# Shaping a minibinder against a TonB family protein

The starting design is an 81-residue minibinder that lays a short strand alongside a strand of its target, a TonB family protein from Gemmatimonadaceae.

Target sequence: MLRDGTALPPARLANAADLAEGTVPRMLNVEPPFRYPTELYARKVQGDVTLRLHVDSTGRVRPESTSVIASSGYAALDSAAVRGAAALRFAPAVRDGRPVGRSIRFPVLFRHPTAPPLPTDTSLKRF

Starting binder: QEEEEEEEENMPLFFVGDKKTRYRYALRILSSLLKKPLFELTSYQRMTFENNRNWLRKHVRDKRGRRILRRAERLEREAYQ

Binder F14 and V16 hydrogen-bond through their backbones to target L109 and R111, while their side chains meet a hydrophobic patch around target F34. The binder's first helix holds the target's tail (D121, L124, F127), and its second reaches target V24, R26 and I104.

Every structure and binding outcome here is a computed prediction, not a measurement. Each mutant is made from the current lead and compared with it, and its swaps carry forward only if it takes over.

## 1. L13F and S32A

Together, L13F and S32A probably impair binding. The new binder phenylalanine reaches target P107, L109 and F127, while the alanine trades target F127 for L124. But the binder shifts, and its F15, S43 and Y44 lose contacts, which may outweigh the gains.

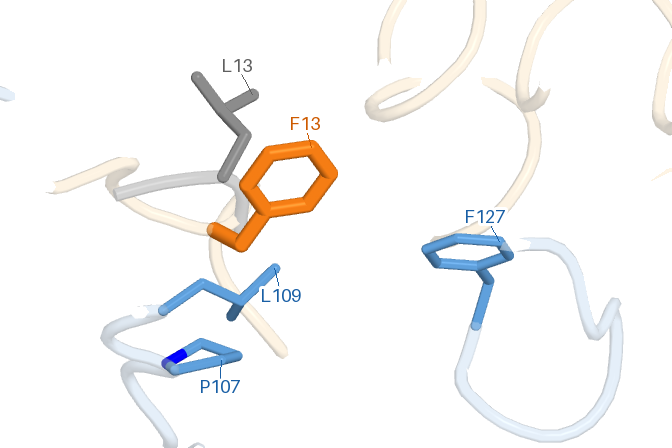
L13F near target P107, L109 and F127, with the old side chain gray, the new one orange and target residues blue. Each close-up shows one of several predicted models, with close polar atoms joined by dashes; the text goes by what most predictions agree on, which may be fewer bonds.

## 2. F14W and V16I

According to the prediction, the F14W/V16I mutant binds far worse than the current lead. The backbone pairing survives, but binder position 14 loses target F106, position 16 trades target Y36 for L109, and the pose moves. Two enlarged side chains may crowd this patch.

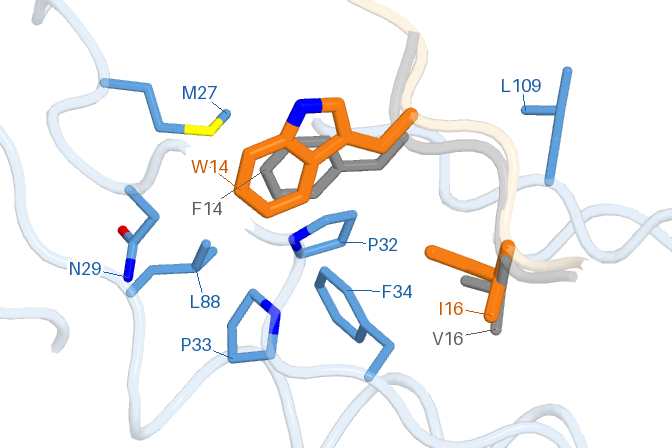
F14W and V16I near target M27, P32, F34 and L109.

## 3. E9Y

For E9Y, the predicted call is reduced binding. The glutamate had no stable partner, whereas the tyrosine meets target V24 and pairs its backbone with target R105. As the binder repositions, however, its S43 loses target V24 and its Y44 loses target I104, possibly a poor exchange.

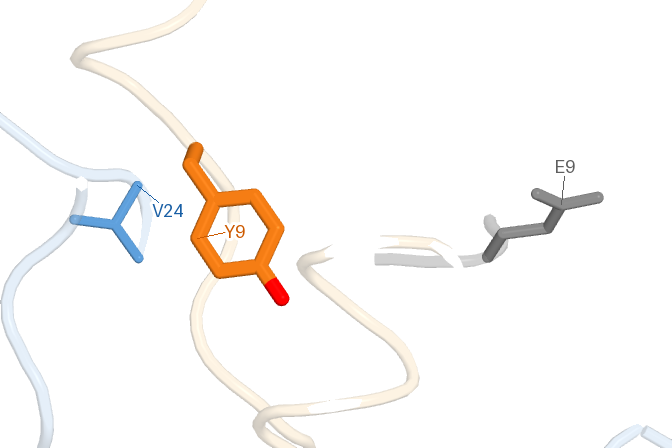
E9Y near target V24, with the old binder overlaid on the new pose.

## 4. R28V and E50D

With R28V and E50D, the interaction is expected to be strongly disfavoured. Valine cannot make the arginine's hydrogen bond to the target D121 backbone, and it also leaves target L124. The shorter aspartate loses the salt bridge to target R26. Either loss could contribute.

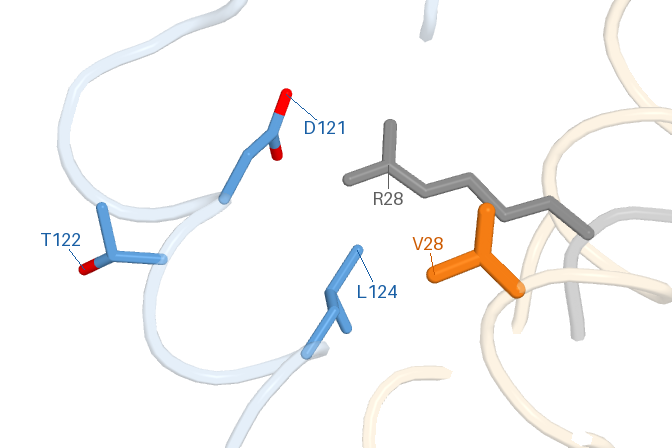
R28V near target D121, T122 and L124.

## 5. D18T and E50P

D18T with E50P gets a computed verdict of a large loss. Binder D18 rested against target P113 and E50 paired with target R26, but the mutant cannot be placed reliably. Proline may disrupt the binder's second helix, though neither swap is tested alone.

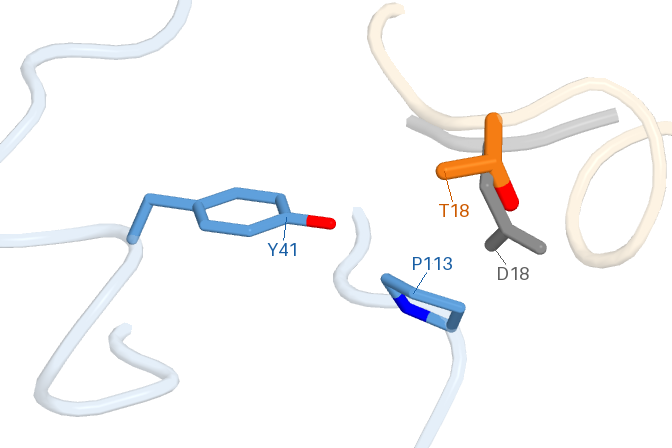
D18T near target Y41 and P113.

## 6. V16I and R28V

V16I plus R28V probably weakens binding severely. No dependable pose emerges, so the new contacts are unknown. The swaps alter both the paired strand and the hold on the target's tail, and each has already appeared in another poorly rated pair.

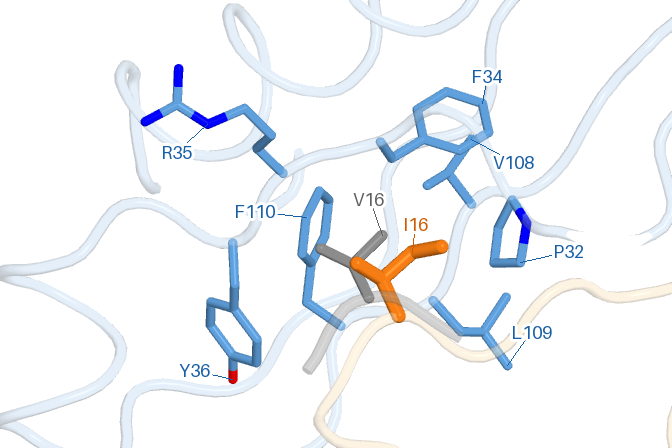
V16I near target F34, Y36, L109 and F110.

## 7. K35R

The K35R mutant is predicted to bind about as well as the current lead, which stays. Neither lysine nor arginine engages the target consistently, and the positive charge is preserved.

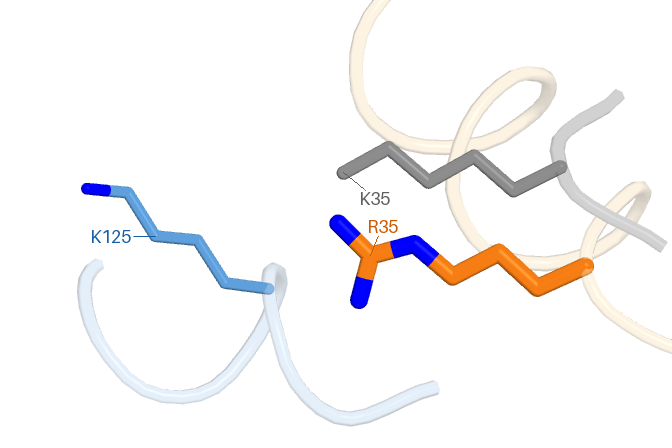
K35R near target K125.

## 8. F14I

The predicted call on F14I is weaker binding. Isoleucine keeps the phenylalanine's partners, target M27, P32, F34 and F106, and a backbone bond to target P107 appears. These contacts do not explain the decline.

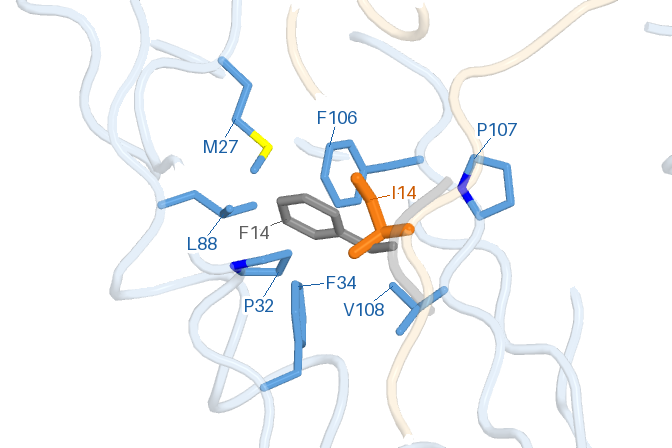
F14I near target M27, P32, F34 and F106.

## 9. E7G and Y44T

Under E7G and Y44T, binding should be disfavoured, the prediction says. Binder position 7 has no lasting contact either way. Threonine gives up the tyrosine's packing against target V24 and I104 and its bond to the target R105 backbone, a plausible cost. The pose also shifts.

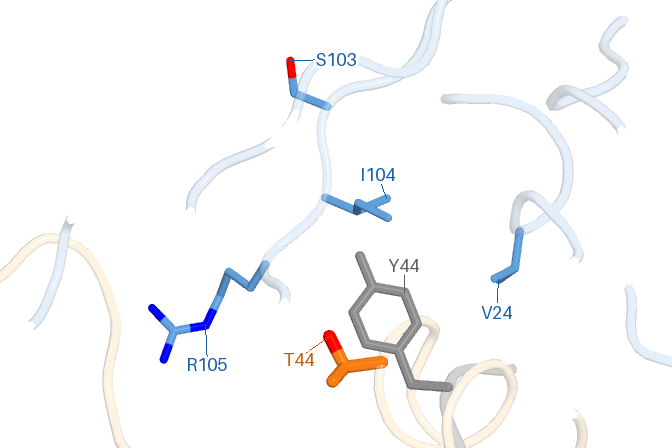
Y44T near target V24, I104 and R105.

## 10. G17K and Y44S

For G17K with Y44S, the modelled verdict is a heavy loss, and the binder's placement is uncertain. Serine removes the same aromatic ring, while lysine adds bulk and charge where glycine only grazed target Y36 and R111. Their effects cannot be separated.

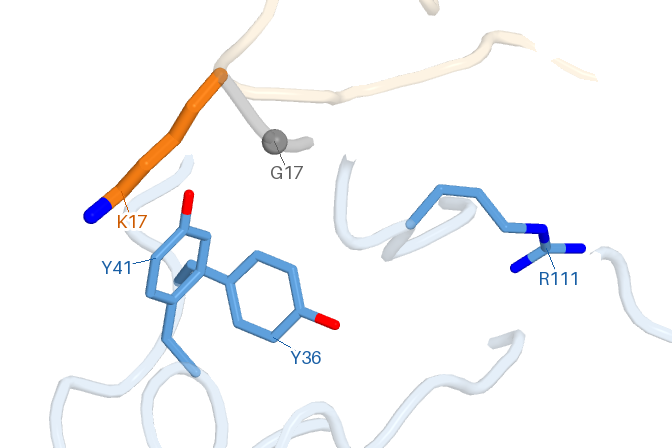
G17K near target Y36, Y41 and R111.

## 11. D18P and R22P

D18P and R22P together probably do great harm to binding. No trustworthy pose results. Binder D18 sat in a loop against target P113, while R22 formed a salt bridge with target E31 from within a helix. Proline at 22 removes that charge and may distort the helix.

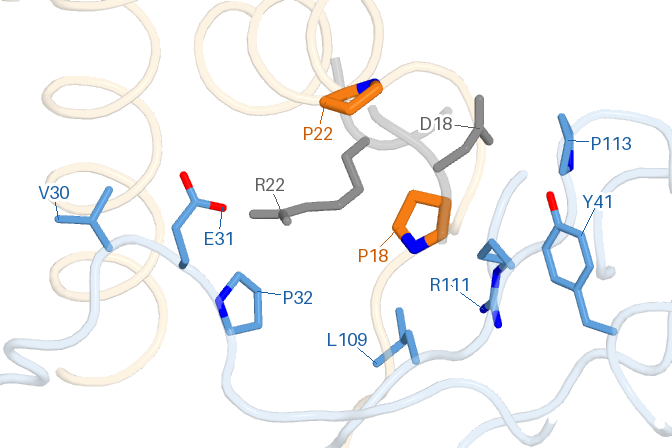
D18P and R22P near target E31, Y41 and P113, with the mutant overlaid on the earlier pose.

## 12. F39M

By the prediction, F39M binds much like the current lead, so it is not kept. The binder's loop phenylalanine only brushed target P9, P10 and R12, and methionine just brushes R12, leaving little at stake.

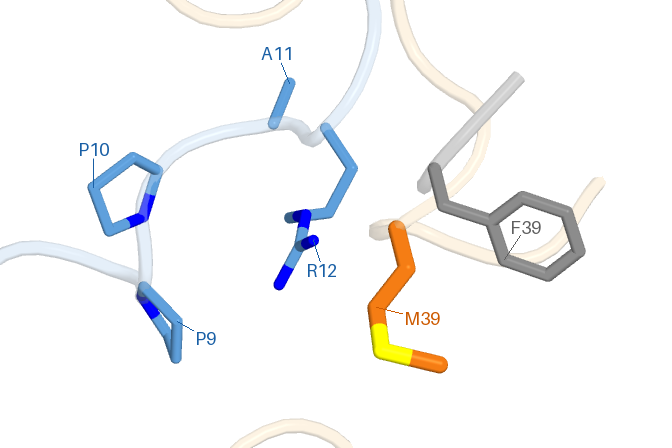
F39M near target P9, P10 and R12.

## 13. F14T and E50K

The predicted call for F14T with E50K is enhanced binding, and this becomes the current lead. Threonine lets go of target M27 but keeps P32, F34 and F106, with backbone bonds to P107 and L109. Lysine gives up the salt bridge to target R26.

The binder shifts, and its E8 now pairs with target R52 and lies against target R105. That new seating may be the benefit, but neither swap can take sole credit.

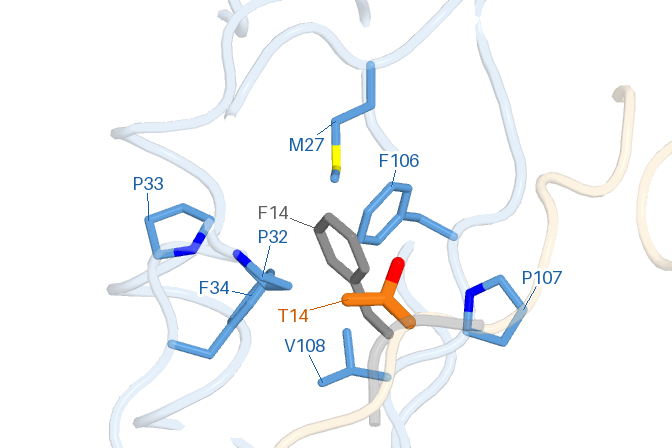
F14T near target P32, F34, F106 and P107.

## 14. V16A and K50E

With V16A and K50E, the interaction is predicted to be sharply disfavoured. Alanine loses the valine's packing on target F34, Y36 and F110, plus the backbone bond to target L109. The restored glutamate only skims target R26. The emptied hydrophobic site is the likelier cause.

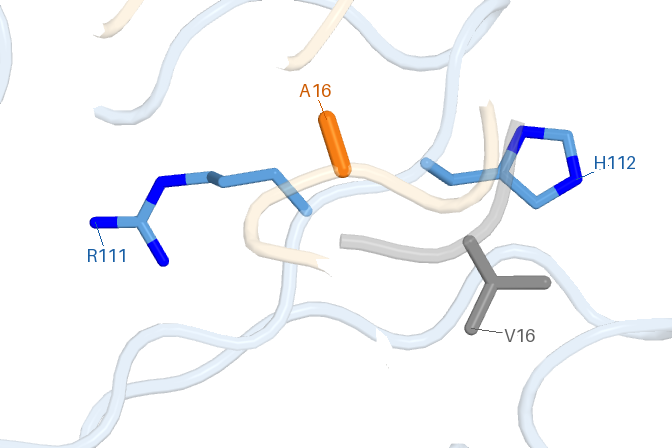
V16A near target R111 and H112, with the old binder overlaid on the new pose.

## 15. T21V

T21V earns a computed verdict of a gain and takes over as the current lead. Valine keeps the contact with target R111 and adds target P113. Replacing a hydroxyl with a methyl probably suits the proline ring and the nonpolar stem of the arginine.

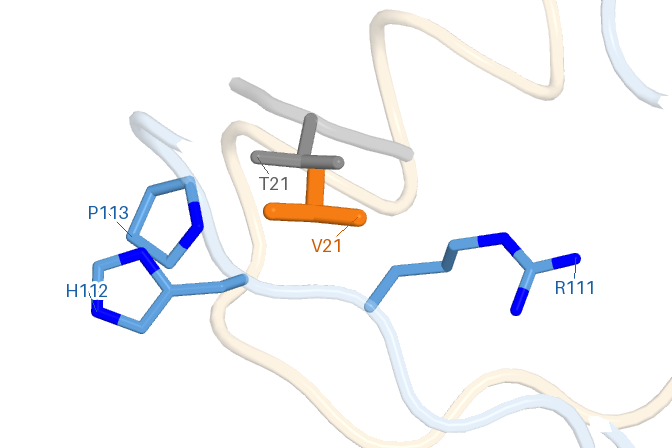
T21V near target R111, H112 and P113.

## 16. F15K and A79V

F15K with A79V probably impairs binding badly, and the complex cannot be modelled with confidence. Binder F15 lay against target L109, whereas A79 was hardly in contact with target R12. A charge at that hydrophobic contact, near target R111, is the more obvious suspect.

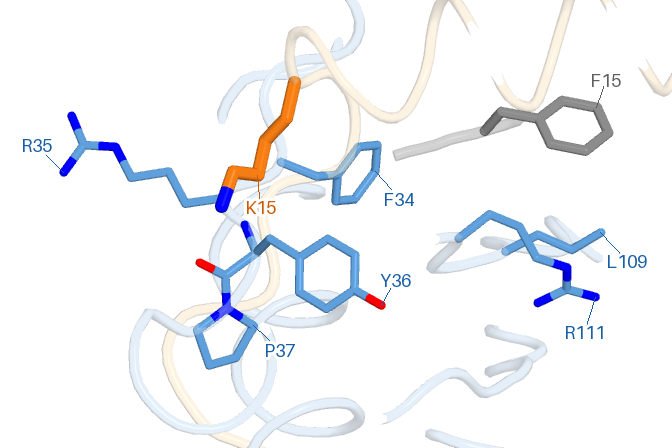
F15K near target L109 and R111, with the mutant overlaid on the earlier pose.

## 17. D18P and S43R

According to the prediction, the D18P/S43R mutant binds better, making it the current lead. Proline keeps target P113 and adds target Y41, a ring-against-ring contact, while arginine only grazes target T23 and V24. Binder E6 also gains a salt bridge to target R95.

Proline evidently can fit this loop, which points toward R22P as the trouble in mutant 11, although the background has changed since.

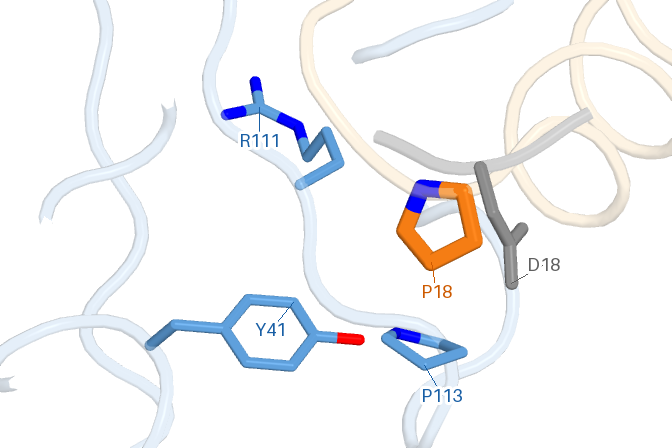
D18P near target Y41, R111 and P113.

## 18. K36R and L41W

For K36R with L41W, the predicted call is little change in binding, so the current lead stands. Arginine drops the lysine's contact with target L124, and tryptophan, like leucine, finds no regular partner. Binder E6, E7 and N10 also lose polar contacts, at no apparent cost.

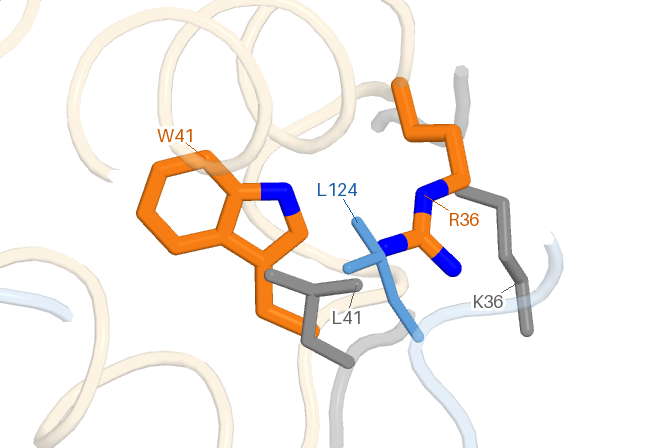
K36R and L41W, with target L124.

## What this target wants

The best design is mutant 17, carrying F14T, D18P, T21V, S43R and E50K. Its interface is confidently modelled, and it is predicted to bind far better than the start.

Final binder: QEEEEEEEENMPLTFVGPKKVRYRYALRILSSLLKKPLFELTRYQRMTFKNNRNWLRKHVRDKRGRRILRRAERLEREAYQ

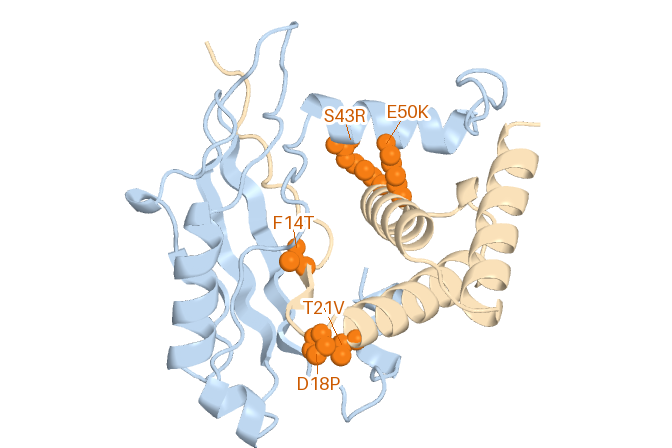
The final complex, with the target pale blue, the binder pale orange and the side chains changed from the start as orange spheres.

The predictions favor a binder strand at positions 14 to 16, paired with target P107, L109 and R111. Keep a hydrophobic residue at 15 and valine at 16, against target F34, Y36 and F110. At 14, threonine works alongside K50, but isoleucine alone does not, so branching is no simple rule.

Around target P113, they favor compact nonpolar side chains: valine at binder 21 and, with less certainty, proline at 18. Binder E6, E8 and E9 supply negative charge for target R95, R52, R105 and R102. Binder Y25, R28, I29 and Y44 hold the target's tail through hydrogen bonding and packing.

Avoid prolines within the binder's helices, lysine at 15, resizing V16, and trimming R28 or Y44, remembering that each of these warnings comes from paired swaps. The swaps tried at peripheral binder positions 35, 36, 39 and 41 offer little.